User: How can a nanobody grip a site where small alanines offer little to pack against, while nearby acidic side chains and exposed backbone need polar partners? The target is a gammaproteobacterial N-formylglutamate amidohydrolase.

Target: RLPDFNLGTNAGASCDPALAARLEAVCAAAEGYSHVLNGRFKGGHITRHYGQPEQHVHAVQLELAQCTYMDEQAPFAYRADLAEATRAVIRELLESLLAWGRERYA

Starting nanobody: QLQLVESGGGLVQAGGSLRLSCTASGSTSIMGWFRQGPGKEREFVAVIFVLSGVPYYVDSVKGRFTISRDNAKNTLYLQMNSLKSEDTAVYYCAARAQGNYRWSYWGKGTRVTVSS

Co-folded model of the target and the binder:
């Protein structure tokens, strides 16, 4: 079974481990959601090609399970109520990424 | 079956300290503390990743609370300093077992009351 949030860091190679830890903690803090770091999805082209933390470029992929924003049975409807709650977690992930960047490179 | 047992709650005056403990009966990958205040939904307080020891806190407790773990005793701690009346809540220990993606195990909670 897939988790609600899968964070991918190319198995740790695409970003500073402190950034990965902070983002995973945001997911852990969201009690009603499941998460994994580098589970089935470890990233794609962007994390493999551009994620070079020694060159000060950090990349993280977020993969969402469809059940975070839609019904998983026909007619597979978009669920605005589920999506609203999911957006709140995604907003916190983005804000934490920005805050980390300011702390690291200020 | 992973079991979690909290202890250490009580009545304390504002500005005081308490240390909560939670003993786990088996292996965990992530452990944390949640709390539920009167008339409120349960909220995140702190988490620790067992292997790395990395902690993370909700903003309202940063600098006042410290999460830690004694691996030999399989025990999670929450040191709560500079307590405020808004910290009054039932505090729940939670754990994610290895291979699980969710907070699958919860203690029964320990009550903390902060009087002014």
């Amino acid at each position: 079974r897939l988790p609600d949030f899968n964070l991918g860091t190319n198995a740790g190679a695409s970003c500073d481990p402190a950034l990965a830890a902070r983002l995973e903690a945001v997911c852990a803090a969201a009690e009603g959601y499941s998460h994994v770091l580098n589970g089935r999805f470890k990233g794609g082209h962007i994390t493999r090609h551009y994620g070079q933390p020694e060159q000060h470029v950090h990349a993280v992929q977020l993969e969402l399970a469809q059940c975070t924003y839609m019904d998983e049975q026909a007619p597979f409807a978009y669920r605005a109520d589920l999506a609203e709650a999911t957006r709140a977690v995604i907003r916190e992930l983005l804000e934490s990424l920005l805050a980390w960047g300011r702390e690291r490179y200020a | 079956q992973l079991q979690l047992v909290e202890s250490g709650g009580g009545l304390v005056q504002a500005g005081g300290s308490l240390r909560l403990s939670c003993t786990a009966s088996g292996s965990t990958s992530i452990m944390g503390w949640f709390r539920q205040g009167p008339g409120k939904e349960r909220e995140f307080v702190a988490v620790i990743f067992v292997l790395s020891g990395v902690p993370y806190y909700v903003d309202s407790v940063k600098g006042r609370f410290t999460i830690s773990r004694d691996n030999a005793k399989n025990t999670l701690y929450l040191q709560m300093n500079s307590l405020k009346s808004e910290d009054t809540a039932v505090y729940y220990c939670a754990a994610r077992a290895q291979g699980n993606y969710r907070w699958s195990y919860w203690g029964k909670g320990t009550r903390v009351t902060v009087s002014s």

Expert: It has to combine close nonpolar packing with well-placed charges and hydrogen bonds. Every structure and binding effect here is computed, not measured. Numbering is sequential along each chain. Replacements are always in the binder, and each design is compared with the best so far, the reference.

User: Does the p.Tyr56Arg and p.Tyr101Asn design hold on more tightly?

Expert: Seemingly not; its predicted grip loosens greatly. Binder Tyr56, beside CDR2, touches target Ala25. Binder Tyr101, in CDR3, lies against target Pro3, His35 and Val36 and pairs backbones with His35. Without these rings no reliable pose emerges, perhaps because their packing is lost.

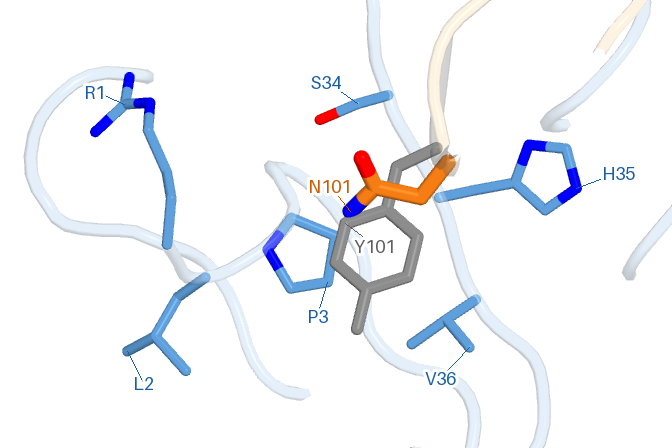
Overlay of p.Tyr101Asn near target Pro3, His35 and Val36, with the old side chain gray, the new orange and target residues blue. Dashes in these pictures mark polar contacts in a single prediction; the text follows the consensus of the predictions, so the two can differ.

User: Is p.Arg96His with p.Tyr101Val an upgrade?

Expert: No, a large predicted downgrade. Binder Arg96, in CDR3, hydrogen-bonds to His35 on a target strand. Histidine may be too short to do so, though the new pose is uncertain and the valine could also contribute.

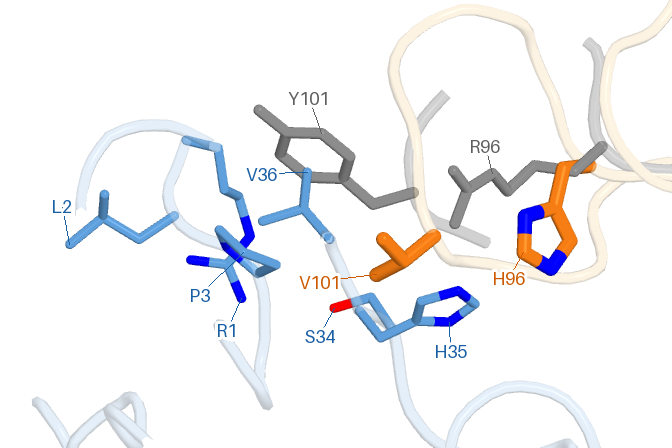
Overlay of p.Arg96His and p.Tyr101Val near target Pro3 and His35.

User: Do p.Ile30Trp and p.Arg96Ser strengthen the hold?

Expert: No, predicted binding gets much weaker. Binder Ile30, in CDR1, only grazes target Glu24 and His35. Tryptophan might crowd that spot while serine loses arginine's reach, but there is no dependable pose to check.

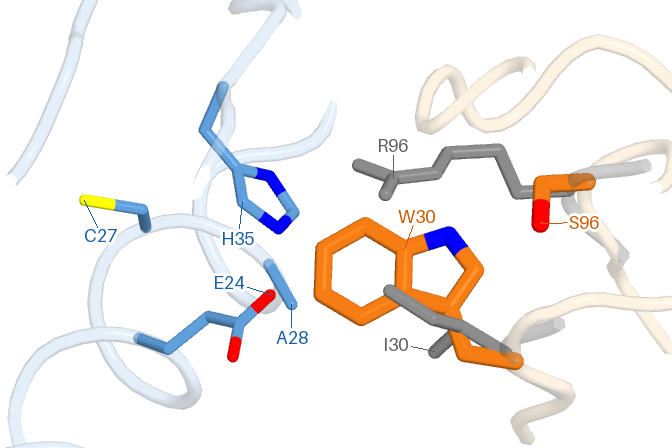
Overlay of p.Ile30Trp and p.Arg96Ser near target Glu24 and His35.

User: Should I expect p.Phe49Glu and p.Trp103Leu to leave binding intact, or change it?

Expert: Expect a change, much for the worse. Binder Phe49, in CDR2, rests on the target helix at Glu24 and Ala25. Binder Trp103, in CDR3, covers target Ala28 and Glu31 and hydrogen-bonds to Ala28's backbone. The new contacts are unresolved, but glutamate beside glutamate suggests repulsion, and leucine's side chain cannot donate that bond.

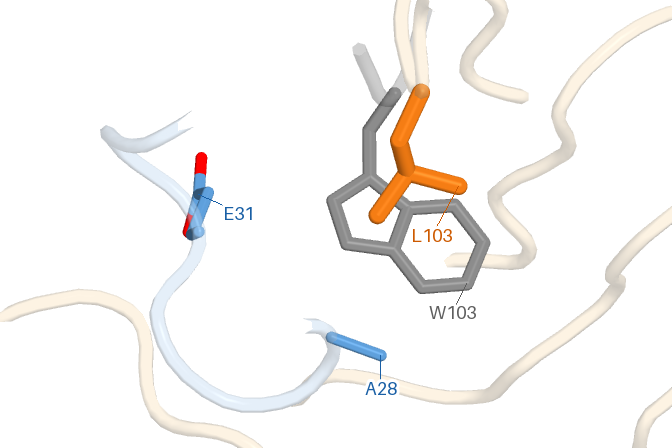
Overlay of p.Trp103Leu near target Ala28 and Glu31.

User: Does the p.Gln98Leu and p.Tyr101Arg design hold on more tightly?

Expert: Seemingly not; its modelled grip loosens sharply. Binder Gln98, in CDR3, has no lasting target contact, while Tyr101 packs along the target strand. The design finds no clear placement, and neither replacement can be blamed alone.

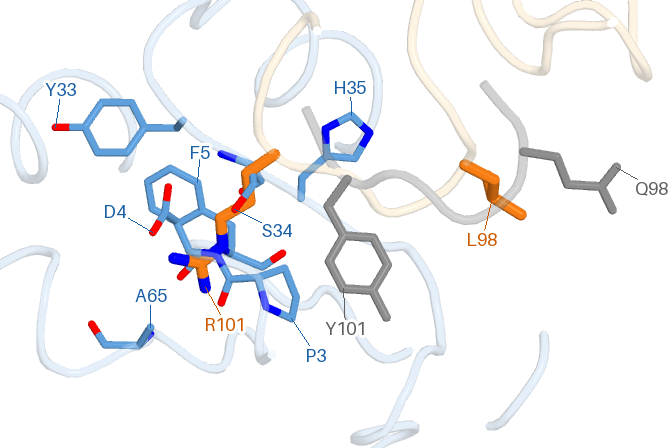
Overlay of p.Gln98Leu and p.Tyr101Arg near target Asp4 and His35.

User: Is p.Tyr101Arg with p.Arg102Tyr an upgrade?

Expert: No, a steep computed downgrade. Binder Arg102 forms a salt bridge with target Asp4, hydrogen-bonds to target Gly32's backbone and touches target Ser34. No firm pose results, so a charge one position earlier apparently does not compensate here.

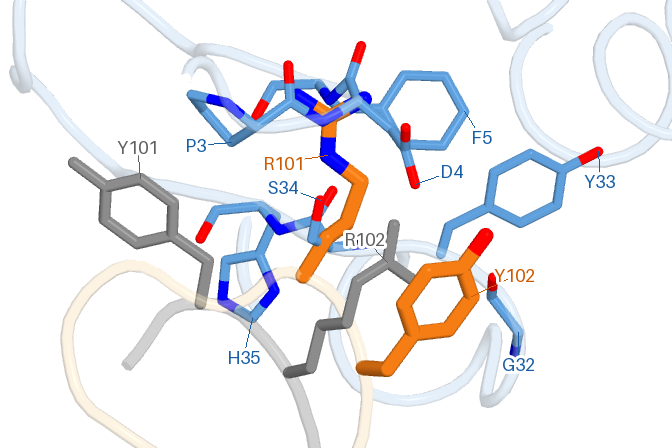
Overlay of p.Tyr101Arg and p.Arg102Tyr near target Asp4 and Gly32.

User: Do p.Thr28Ser and p.Arg102Tyr strengthen the hold?

Expert: No, modelled binding gets far weaker, and the pose is doubtful. Binder Thr28, in CDR1, makes no consistent contact, so losing the charge facing target Asp4 is the likelier cause, though it is not isolated.

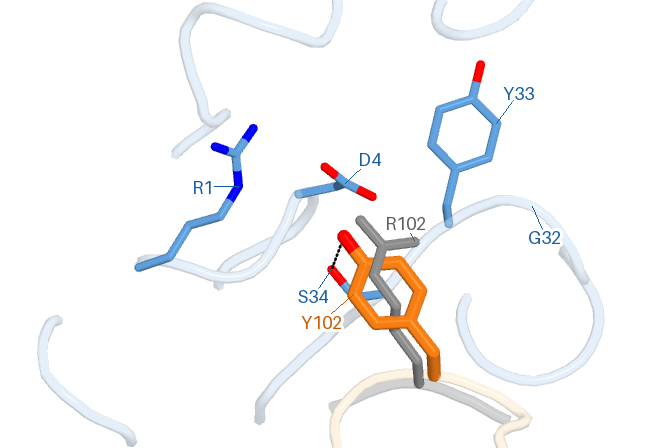
Close-up of p.Arg102Tyr near target Asp4, Gly32 and Ser34.

User: Should I expect p.Ile30Gln and p.Arg96His to leave binding intact?

Expert: No, expect it to worsen greatly. A glancing nonpolar contact with target Glu24 and His35 is exchanged for a polar side chain, and the arginine bonded to His35 goes. With the placement unsettled, either could matter.

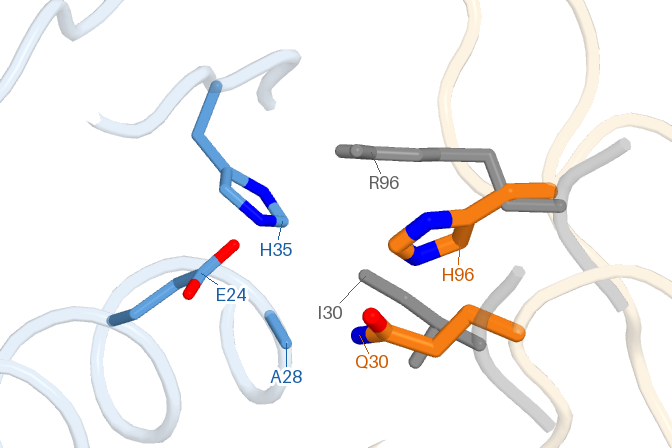
Overlay of p.Ile30Gln and p.Arg96His near target Glu24 and His35.

User: Does the p.Phe49Tyr and p.Tyr101Glu design hold on more tightly?

Expert: Seemingly not; its predicted grip is far looser, with no trustworthy pose. A hydroxyl joins the ring facing target Glu24 and Ala25, and an acid replaces the ring against target Pro3 and Val36. Burying either polar group may be costly.

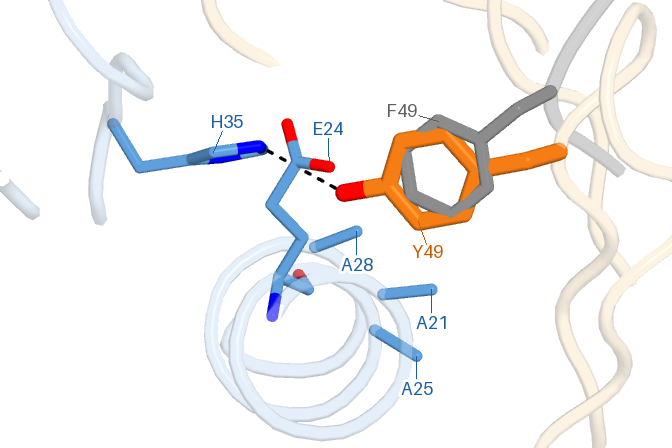
Close-up of p.Phe49Tyr near target Glu24 and Ala25.

User: Is p.Arg96Ser with p.Tyr101Phe an upgrade?

Expert: No, a major predicted downgrade. Phenylalanine keeps the ring that meets the target strand, so suspicion falls on losing arginine's bond to target His35. The uncertain pose leaves a role for tyrosine's hydroxyl open.

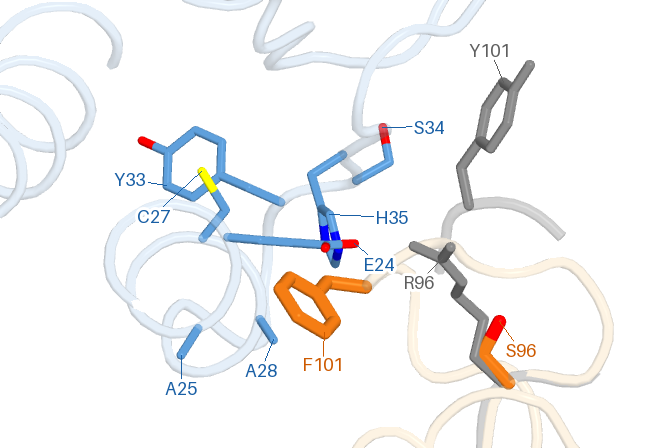
Overlay of p.Arg96Ser and p.Tyr101Phe near target Ser34 and His35.

User: Do p.Phe49Leu and p.Gln98Ser strengthen the hold?

Expert: Yes, they strengthen predicted binding, and both carry forward in the new reference. Binder Leu49 keeps the contacts with target Glu24 and Ala25 and adds Ala21, while binder Ser98, like the glutamine, has no steady partner. Binder Ile30, Val47 and Tyr56 gain packing against target Ala28, Ala25 and Ala29, respectively. Leucine may let the alanine-rich helix sit closer, although serine's share cannot be separated.

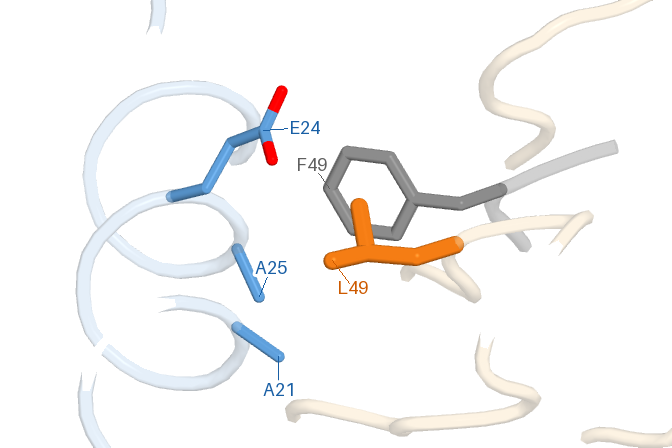
Close-up of p.Phe49Leu near target Ala21, Glu24 and Ala25.

User: Should I expect p.Arg96Tyr and p.Trp103Arg to leave binding intact, or change it?

Expert: Expect a large change for the worse. The arginine bonded to target His35 and the ring covering target Ala28 and Glu31 both go, and no convincing pose remains. A positive charge near Glu31 apparently cannot make up for them.

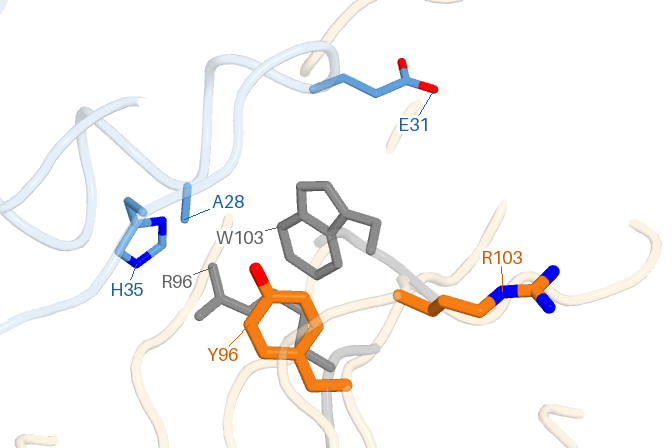
Overlay of p.Arg96Tyr and p.Trp103Arg near target Ala28, Glu31 and His35.

User: Does the p.Arg96Asp and p.Tyr101Val design hold on more tightly?

Expert: Seemingly not; its computed grip loosens drastically. Aspartate shortens target His35's partner and reverses its charge, while valine offers target Pro3 and Val36 less surface. Both could hurt, but the new contacts are unclear.

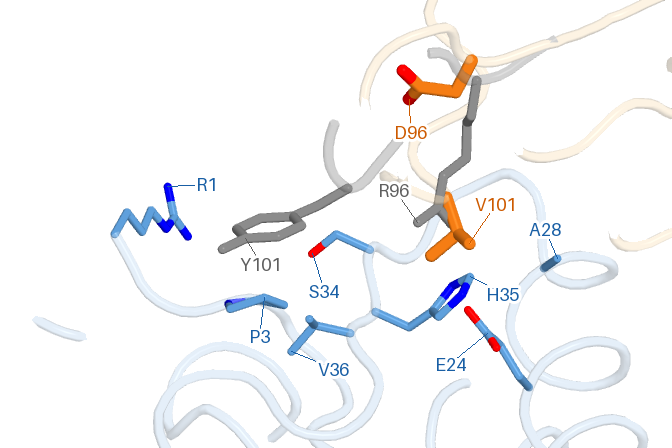
Overlay of p.Arg96Asp and p.Tyr101Val near target Pro3, His35 and Val36.

User: Is p.Val47Arg with p.Arg102Leu an upgrade?

Expert: No, a severe predicted downgrade, without a settled pose. Binder Val47, just before CDR2, touches target Ala25, where arginine may be too bulky. Leucine also cannot keep the salt bridge to target Asp4.

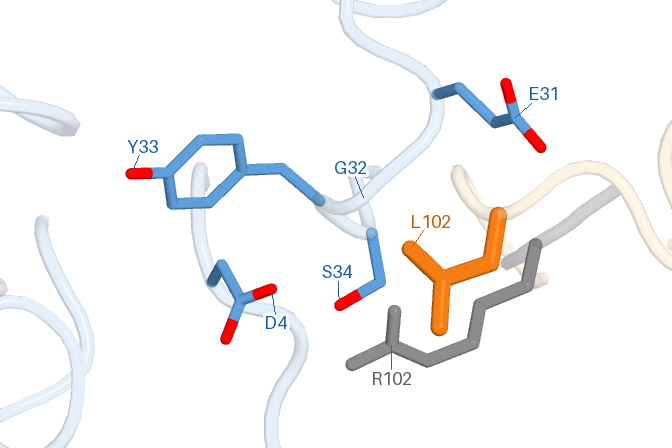
Overlay of p.Arg102Leu near target Asp4 and Gly32.

User: Do p.Arg102Tyr and p.Trp103Tyr strengthen the hold?

Expert: No, computed binding gets much weaker, and the placement is unreliable. One tyrosine lacks the charge for target Asp4, and the other may not reproduce tryptophan's bond to the backbone of target Ala28.

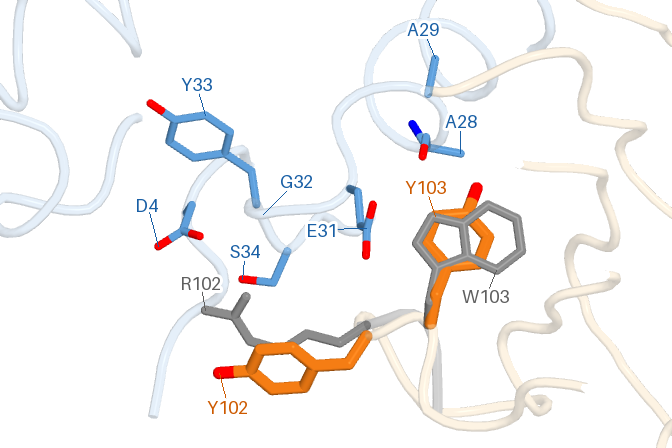
Overlay of p.Arg102Tyr and p.Trp103Tyr near target Asp4 and Ala28.

User: Should I expect p.Arg102Asn and p.Trp103Val to leave binding intact?

Expert: No, expect it to be far worse, with no clear pose. Neutral asparagine cannot form a salt bridge with target Asp4, and valine probably covers little of target Ala28 and Glu31.

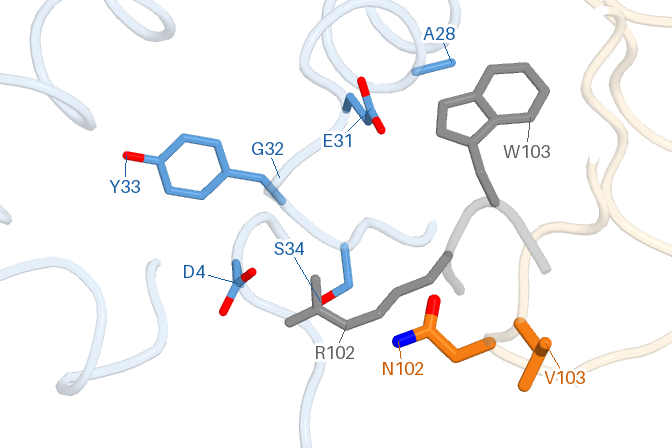
Overlay of p.Arg102Asn and p.Trp103Val near target Asp4 and Glu31.

User: Does the p.Leu49Phe and p.Arg102Leu design hold on more tightly?

Expert: Seemingly not; its predicted grip slackens greatly and its pose is uncertain. Restoring phenylalanine may undo the packing on target Ala21. The starting design accommodates that ring, however, which points more to the lost bridge to target Asp4.

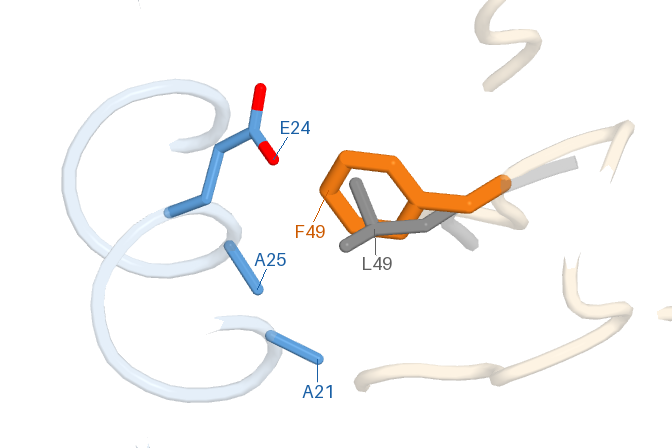
Close-up of p.Leu49Phe near target Ala21, Glu24 and Ala25.

User: Is p.Leu49Lys with p.Val54Gln an upgrade?

Expert: No, a large modelled downgrade. Binder Leu49 and its CDR2 neighbour Val54 both touch target Ala21. Their polar replacements yield no reliable placement, suggesting that this patch prefers nonpolar partners despite target Glu24 nearby.

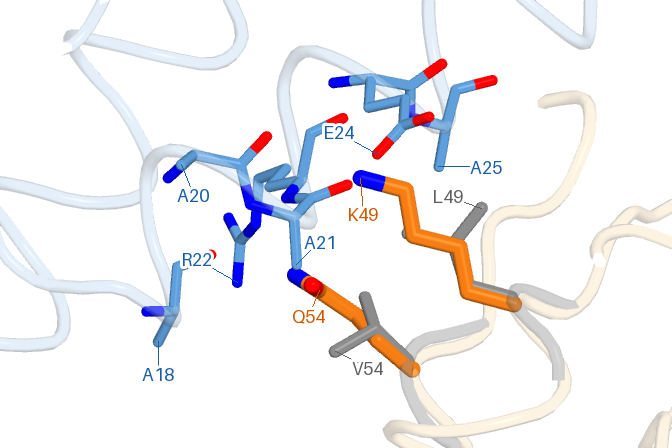
Overlay of p.Leu49Lys and p.Val54Gln near target Ala21 and Glu24.

User: Do p.Asn100Arg and p.Tyr101Arg strengthen the hold?

Expert: Yes, they strengthen predicted binding, and this becomes the reference. The pose shifts. Where binder Tyr101 meets target Pro3, His35 and Val36, Arg101 instead forms a salt bridge with target Asp4, pairs backbones with Gly32 and lies along Gly32, Tyr33 and Ser34, though close to the like charge of target Arg1. Binder Asn100 has no steady contact, and Arg100 only brushes target Tyr33 and Ser34.

Binder Arg102 loses its bonds to target Asp4 and Gly32, binder Arg96 trades target His35 for the backbones of Ala28 and Tyr33, and binder Val47 gains target Ala29. Since p.Tyr101Arg also appears in much poorer designs, its value probably depends on its neighbours.

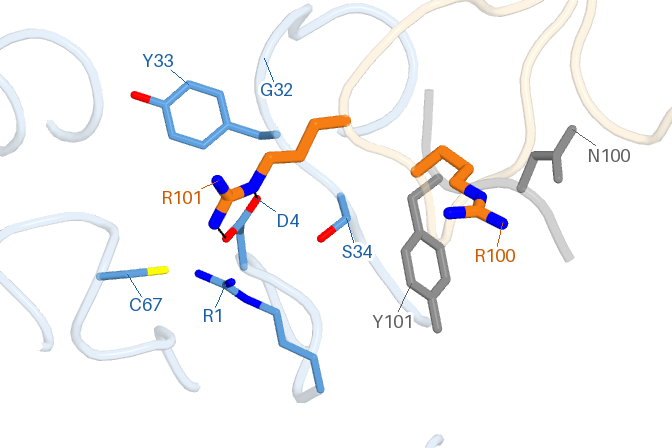
Overlay of p.Asn100Arg and p.Tyr101Arg near target Arg1, Asp4, Gly32, Tyr33 and Ser34.

User: Which design is best overall?

Expert: The one carrying p.Phe49Leu, p.Gln98Ser, p.Asn100Arg and p.Tyr101Arg. It is predicted to be far better than the start, though its modelled interface is only moderately certain.

Final nanobody: QLQLVESGGGLVQAGGSLRLSCTASGSTSIMGWFRQGPGKEREFVAVILVLSGVPYYVDSVKGRFTISRDNAKNTLYLQMNSLKSEDTAVYYCAARASGRRRWSYWGKGTRVTVSS

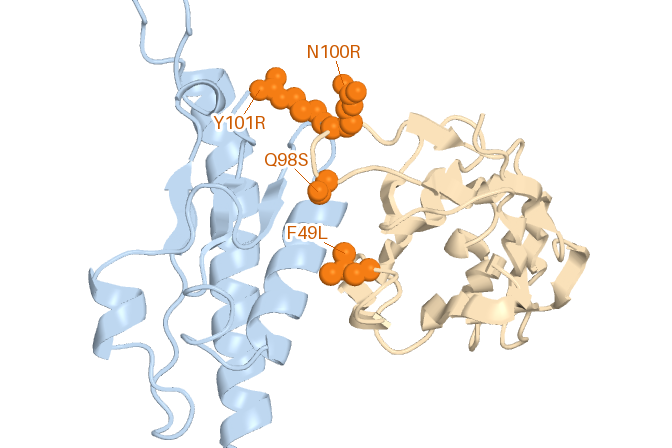
The final complex, with the target pale blue, the binder pale orange and the changed side chains as orange spheres.

User: What does this target want from a binder?

Expert: The predictions favor nonpolar packing on the target helix from Ala21 to Ala29, supplied by binder Ile30, Phe44, Val47, Leu49, Val54 and Tyr56, which also hydrogen-bonds to target Glu92. They favor arginines opposite the target's loop acids, with binder Arg42 at Glu31 and binder Arg101 at Asp4. Binder Trp103 adds a broad ring against target Glu31. Exposed target backbone takes hydrogen bonds from binder Arg96 at Ala28 and Tyr33, and from binder Ser98 at His35.

They disfavor charged side chains at binder positions 47 and 49, and every design replacing binder Arg96, Arg102 or Trp103 fares much worse, although Arg102 gives up its bonds in the final pose. Because all replacements come in pairs, these single-position preferences remain inferences.